# Substitutions in a nanobody modelled against a Caenorhabditis japonica CID domain-containing protein

Target sequence, possibly a single domain of the protein: MLLKSAISAGTDEKRVALFYVMNDVVQKAKMKHADMLIPAFQPAVLTAVGIGRKQDKVKLVMKRCIQIFKSRNVFSPASITAMENLLGAF

Starting nanobody (VHH) sequence: QVQLQESGGGLVQPGGSLRLSCAASGFTFEDYHYRWYRQAPGEEREFVAFILMKVNFTNYADSVKGRFTISRDNGKNTLYLQMNSLKPEDTAVYFCVASRLEGDDSWGQGTQVTVSS

This is the structural model for those sequences.
Amino acid sequence: MLLKSAISAGTDEKRVALFYVMNDVVQKAKMKHADMLIPAFQPAVLTAVGIGRKQDKVKLVMKRCIQIFKSRNVFSPASITAMENLLGAF
Amino acid sequence: QVQLQESGGGLVQPGGSLRLSCAASGFTFEDYHYRWYRQAPGEEREFVAFILMKVNFTNYADSVKGRFTISRDNGKNTLYLQMNSLKPEDTAVYFCVASRLEGDDSWGQGTQVTVSS
Repeated sequence: MLLKSAISAGTDEKRVALFYVMNDVVQKAKMKHADMLIPAFQPAVLTAVGIGRKQDKVKLVMKRCIQIFKSRNVFSPASITAMENLLGAF
Repeated sequence: QVQLQESGGGLVQPGGSLRLSCAASGFTFEDYHYRWYRQAPGEEREFVAFILMKVNFTNYADSVKGRFTISRDNGKNTLYLQMNSLKPEDTAVYFCVASRLEGDDSWGQGTQVTVSS
């Protein structure tokens, strides 16, 4: 339902909403130990960070999400470093 | 986890209005994204509305667009669902759901909305 709305949207706000949905999917996958699927989300995370880093409120939420990724080993250290560098707030 | 308490349900005639409230307690209210779901007897739960707190993004099911409005009051840690032009098919138990960035969900216990002549 949320993915359907985000797919039909062409605005930065809706693309950032897709990031929140993607984060929810990734975090729930980690809780269920479905780790094999998580690396496939890295390109989508980087794309969303590139869009969202332009809005200060969104940048702060993305920073928090990346910190959680790091603390829970959701993505590899190399992937986390790439996300942090692109966001530019670390 | 956050604790959620819905209120504001009741009996209303078709065309009427109700305002549902969802009081949240726990961690910072803004660190969650929130949804309203509803469930009619014998049916699966249905998405109603979604709000992202940090960017004022909202989204609605097609069946409620233009009639329902999700909003918030950060000072009271309270989420609202304004329901206008109510129809008998809006009759359901309405649930507030909060999701943390860590992925866990918290559900309220629900509030009954009945739209009947």

The site was largely helical. Target A17, Y20, V61 and I68 offered nonpolar surface, bordered by charged residues including D24, K28, R64 and R72. The starting binder engaged it through CDR2 and CDR3. Residues are numbered sequentially along each chain, without an antibody numbering scheme.

All structures and binding effects described here were computed, and none should be taken as an experimental result. Each design was made from, and compared with, the best one so far, called the incumbent.

## Design 1: E102Y

For the E102Y variant, the predicted strength of binding shrank sharply. Binder E102, in CDR3, had packed against target I68 and made a backbone hydrogen bond to R72. With tyrosine, the binder could not be placed reliably. A rigid, neutral ring may have fitted poorly where a flexible acid had lain beside the target's arginine.

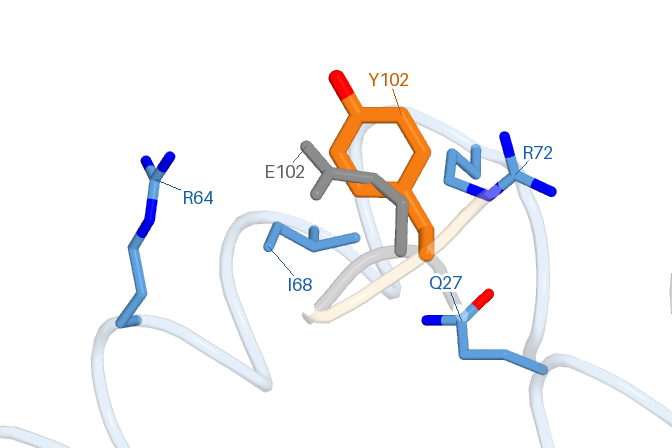
E102Y near target R64, I68 and R72, with the old side chain gray, the new one orange and target residues blue. In every panel, a dashed line is a polar contact in that particular model; the text counts only contacts that most of the models share.

## Design 2: F50L

As for F50L, the binder ended up binding far worse in the prediction. Binder F50, in CDR2, had no consistent contact with the target, yet the leucine variant lacked a credible pose. The contacts did not explain this, although the ring may have supported the binder's own structure.

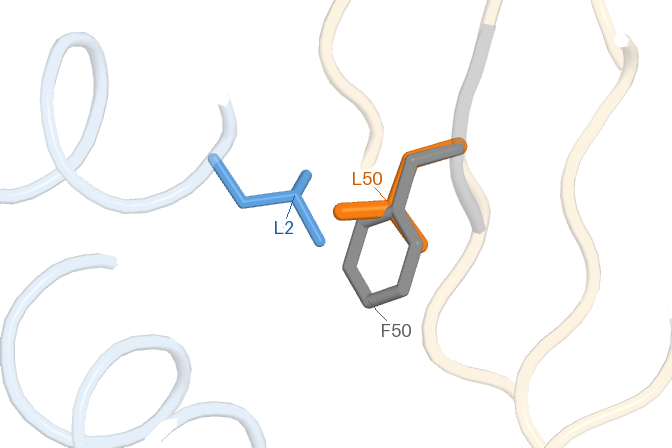
F50L laid onto the earlier design's pose, with target L2.

## Design 3: E102D

With E102D installed, the nanobody was predicted to be a greatly inferior binder. Aspartate preserved the charge but was shorter by a methylene group, and no dependable pose remained to replace the contacts with target I68 and R72. Negative charge alone thus appeared insufficient, and the reach of glutamate may also have mattered.

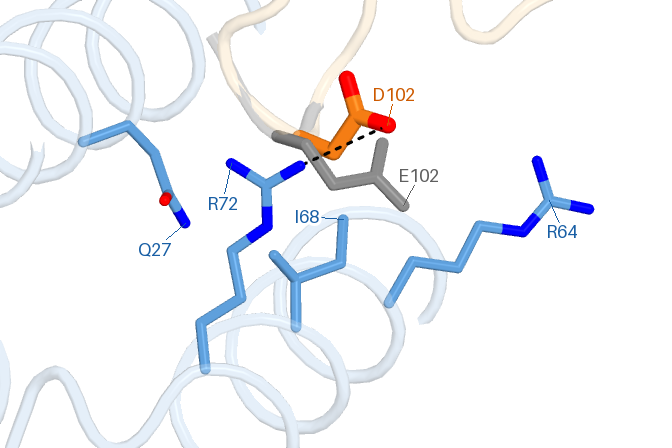
E102D with target Q27, R64, I68 and R72.

## Design 4: L101D

The L101D variant was expected to leave the binder much less able to bind the target. Binder L101, in CDR3, had nestled among target Y20, V61, R64 and C65, its backbone hydrogen-bonded to N23. The aspartate variant had no trustworthy pose, plausibly because burying a carboxylate in mostly nonpolar surroundings is costly. The starting design remained the incumbent.

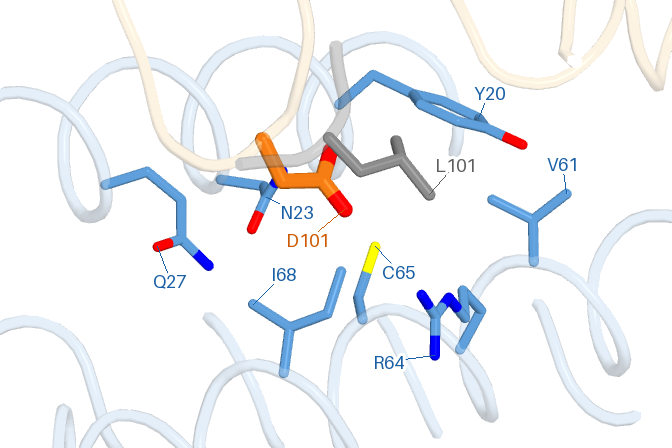
L101D laid onto the earlier design's pose, among target residues including Y20, N23, V61 and C65.

## Design 5: K54I

With K54I introduced, the computed affinity of the binder for the target rose. Binder K54, in CDR2, had rested against target V61. Isoleucine kept that contact and added target K57, while binder D31 gained a salt bridge with target R64. A branched hydrocarbon probably suited the valine and the aliphatic stem of the target's lysine, without bringing another positive charge to a basic region. K54I was carried forward.

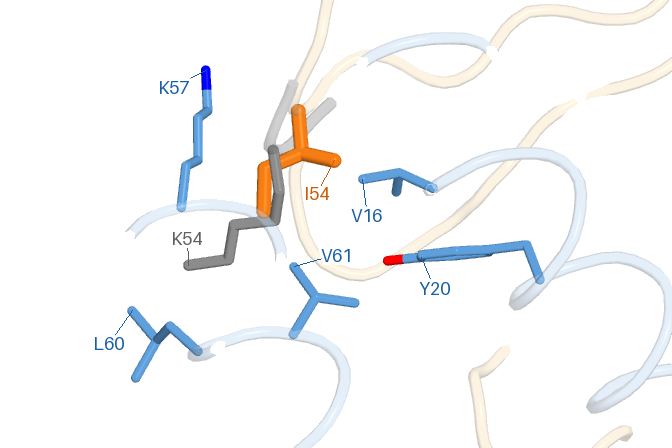
K54I with target V16, Y20, K57 and V61.

## Design 6: D31E and F57M

D31E and F57M together gave what was likely a poorer binder than the incumbent, according to the model. In CDR1, binder E31 failed to keep the salt bridge between D31 and target R64. In CDR2, F57 had packed against target E13, K14 and A17, whereas methionine retained only K14 and A17. Binder L52 also lost contact with target V16. Either the longer acid or the missing ring could have been responsible, and neither substitution was kept.

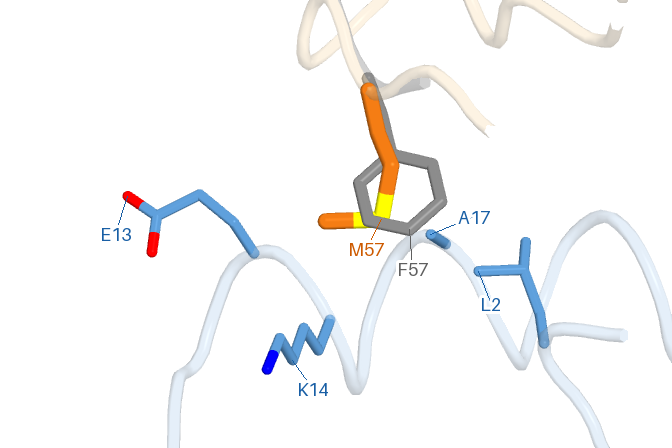
F57M with target E13, K14 and A17.

## Design 7: F50L and D105R

For the variant combining F50L and D105R, predicted binding strength dropped steeply. In the incumbent, binder F50 touched target L2, and D105, in CDR3, formed a salt bridge with target K28 while lying near the like-charged D24. Arginine would reverse both electrostatic relationships, and the variant had no reliable pose. Because F50L alone had already caused a large loss, the effect of D105R remained unresolved.

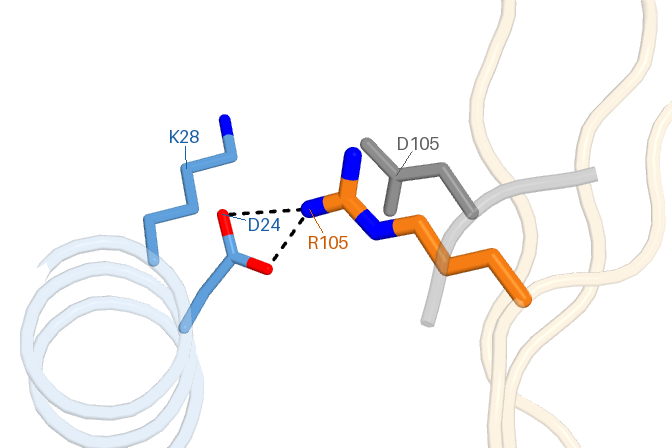
D105R with target D24 and K28.

## Design 8: F57Y and S99T

As for F57Y with S99T, the modelled binder ended up binding better. Binder Y57 packed against target E13, K14 and A17 as phenylalanine had, and T99, in CDR3, only grazed target D24 and K28, like the serine before it. An unfavorable proximity between binder R35 and target K28 disappeared. That relief may have helped, as might a hydroxyl near charged residues or the stiffer threonine, but neither substitution could be credited separately. Both entered the incumbent.

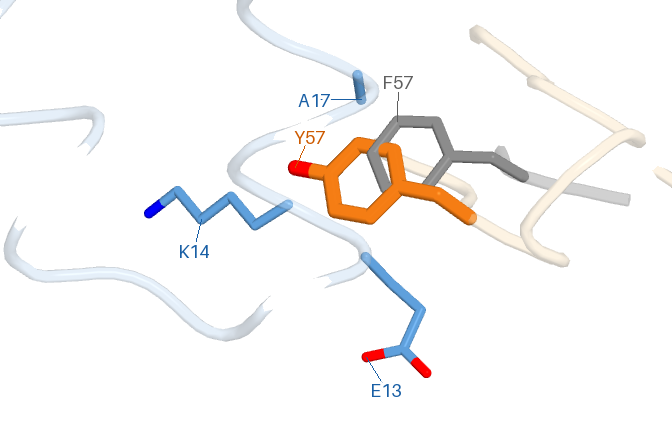
F57Y with target E13, K14 and A17.

## Design 9: N56D

With N56D installed, the nanobody was computed to be a far inferior binder. Neither asparagine nor aspartate at this CDR2 position made lasting contact with the target, so the contacts offered no explanation. The added charge might have disturbed the loop, or been repelled by target E13, against which neighboring binder Y57 packed.

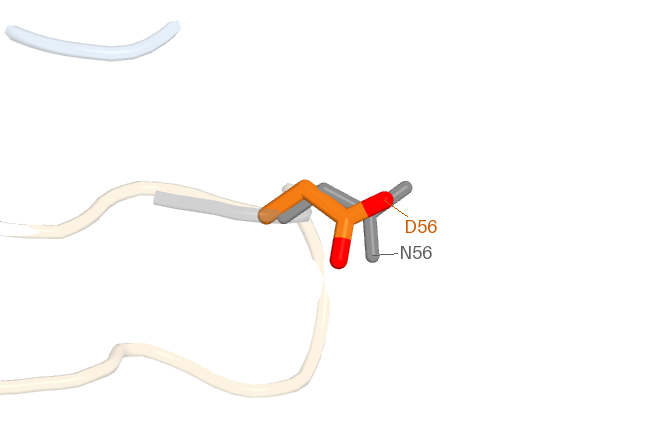
N56D, with no target residue close enough to be drawn.

## Design 10: R100D

The R100D variant was predicted to leave the binder better able to bind the target. Binder R100, in CDR3, had no persistent target contact, and aspartate merely brushed target N23. Elsewhere, binder H33 gained a hydrogen bond to target D24, and E102 a salt bridge with target R72. Packing was lost between binder I54 and target V61, and between binder L101 and target Y20.

The benefit therefore seemed indirect. Reversing the charge may have resettled the loop, or better complemented the basic residues around the site. R100D was carried forward.

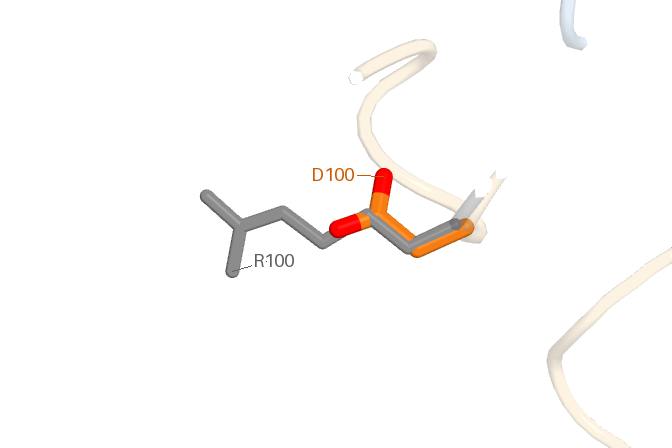
R100D, with no target residue near enough to be shown.

## Design 11: Y57F and L101Y

With Y57F and L101Y introduced, the predicted affinity fell sharply. Binder Y57 had lain against target E13, K14 and A17, and L101 had packed on target V61 with a backbone hydrogen bond to N23. The variant could not be positioned with confidence. Since phenylalanine at position 57 had been compatible with earlier poses, crowding by Y101 was the likelier cause, although it was not tested alone.

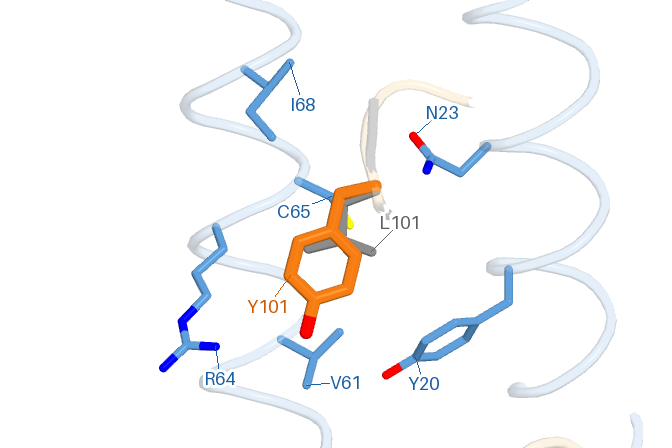
L101Y among target Y20, N23, V61, R64, C65 and I68.

## Design 12: Y57F and E102A

Y57F and E102A in the binder pointed to weaker predicted binding than the incumbent's. Binder F57 kept target K14 and A17 but exchanged E13 for A9. Binder A102 preserved the backbone hydrogen bond to target R72, but gave up the salt bridge and the packing against I68 and R72. The bond between binder H33 and target D24 also vanished.

Truncating the glutamate was a plausible source of the loss, though Y57F may have contributed. Alanine still allowed a pose, so the earlier tyrosine and aspartate may have done more than remove contacts, although they were tested in a different background.

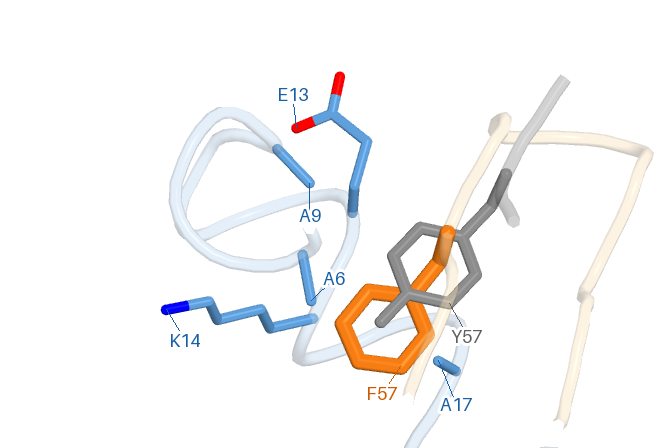
Y57F with target A9, E13, K14 and A17.

## Design 13: D31L

For the D31L variant, the computed strength of binding declined. Binder D31 had formed a salt bridge with target R64, whereas leucine only skimmed target Y20 and V61. Binder L101 gained packing against R64, but H33 lost its hydrogen bond to target D24. The added nonpolar contact apparently did not compensate. Together with the D31E model, this suggested that both the charge and the short length of aspartate suited the position.

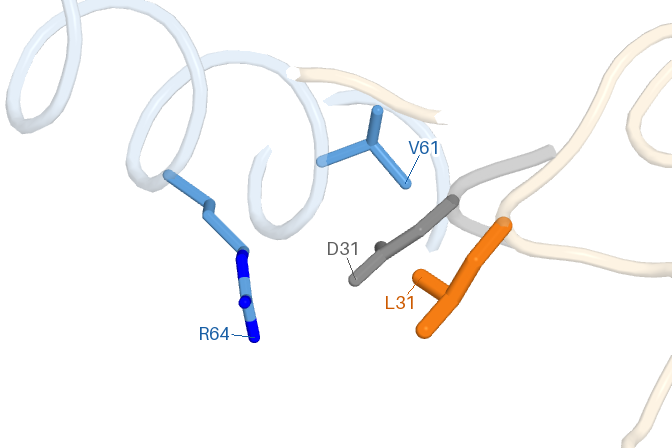
D31L with target V61 and R64.

## Design 14: L101W

As for L101W, the binder ended up with far weaker predicted binding. Leucine's contacts with target V61 and N23 gave way to a model with no dependable pose. The indole was probably too large for the space. Alongside the aspartate and tyrosine variants, this implied a need for a nonpolar side chain of moderate size.

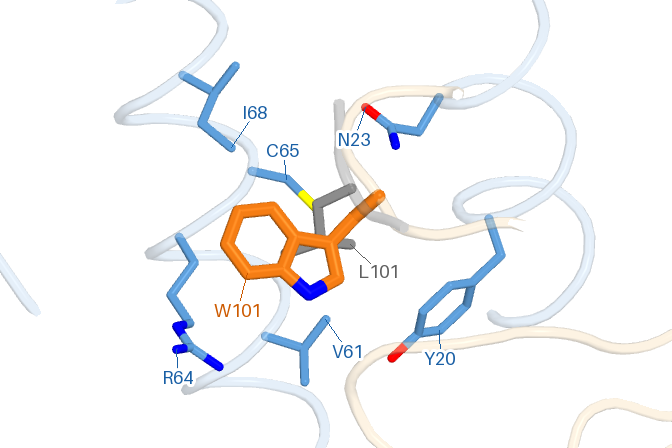
L101W among target Y20, N23, V61, R64, C65 and I68.

## Design 15: E30F and L52A

With E30F and L52A installed, the model indicated a markedly inferior binder. Binder E30, in CDR1, had made a backbone hydrogen bond to target Y20, while F30 held no stable contact. Binder L52, in CDR2, had covered target V16, A17 and Y20, but alanine reached only A17. Binder I54 regained target V61, whereas H33 lost its bond to target D24 and F50 its packing on target A17. Alanine may have underfilled the nonpolar patch, but its effect could not be separated from that of E30F.

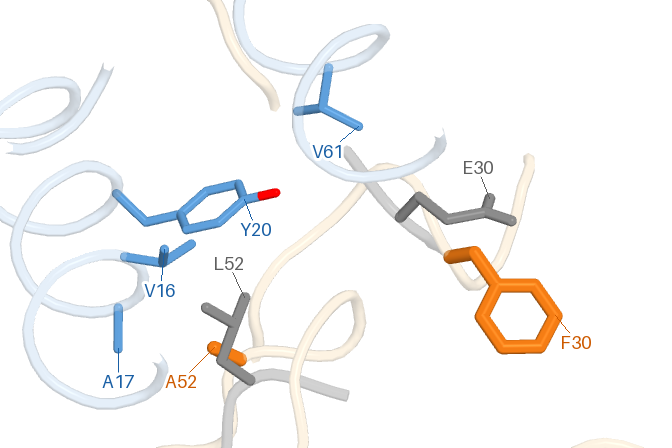
L52A and E30F with target V16, A17, Y20 and V61.

## Design 16: L52W

The L52W variant was expected to leave the binder far less able to bind the target. Tryptophan kept target Y20 but lost leucine's contacts with V16 and A17. Although binder L101 gained packing on target R64, binder E30, H33 and F50 lost their respective interactions with target Y20, D24 and A17. The bulky ring may have displaced neighboring parts of the binder, suggesting that fit mattered more here than hydrophobic area.

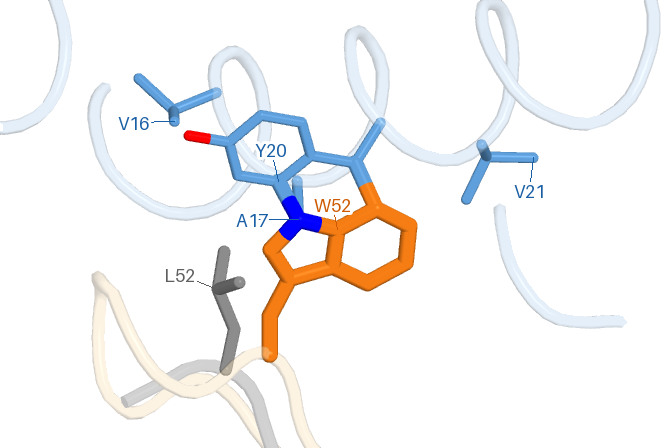
L52W with target V16, A17, Y20 and V21.

## The final design

Design 10, carrying K54I, F57Y, S99T and R100D, was the best overall. It was predicted to bind far better than the starting nanobody, and its interface was modelled with confidence.

Final sequence: QVQLQESGGGLVQPGGSLRLSCAASGFTFEDYHYRWYRQAPGEEREFVAFILMIVNYTNYADSVKGRFTISRDNGKNTLYLQMNSLKPEDTAVYFCVATDLEGDDSWGQGTQVTVSS

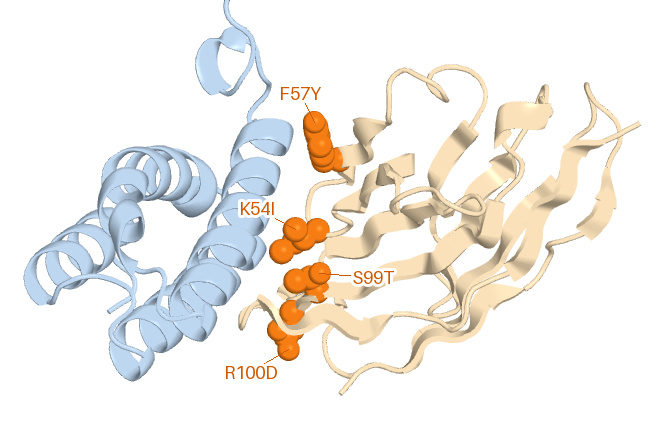
The final complex, with the target pale blue, the binder pale orange and the side chains that differ from the start as orange spheres.

## What the predictions favored at this target

The predictions favored close-fitting nonpolar side chains on the helical face: binder L52 against target V16, A17 and Y20, I54 against Y20, K57 and V58, and L101 against V61. Binder F50, finally resting on target A17 and V21, was best kept as phenylalanine. An aromatic ring at binder position 57 covered target E13, K14 and A17, with tyrosine favored in combination with T99.

Around this core, the models favored acids of suitable length facing the target's basic residues, with binder D31 paired to R64 and E102 to R72. Binder D105 paired with target K28, although its contribution was never isolated. Aspartate was preferred to arginine at binder position 100, and the hydrogen bond from binder H33 to target D24 accompanied that gain. Binder E30, L101, E102 and G103 added backbone hydrogen bonds.

The predictions argued against bulky rings at binder positions 52, 101 and 102, aspartate at 56, 101 or 102, and loss of the short acid at 31. Positions with little direct contact were not necessarily free to vary, since substitutions at binder 50, 56 and 100 all shifted predicted binding.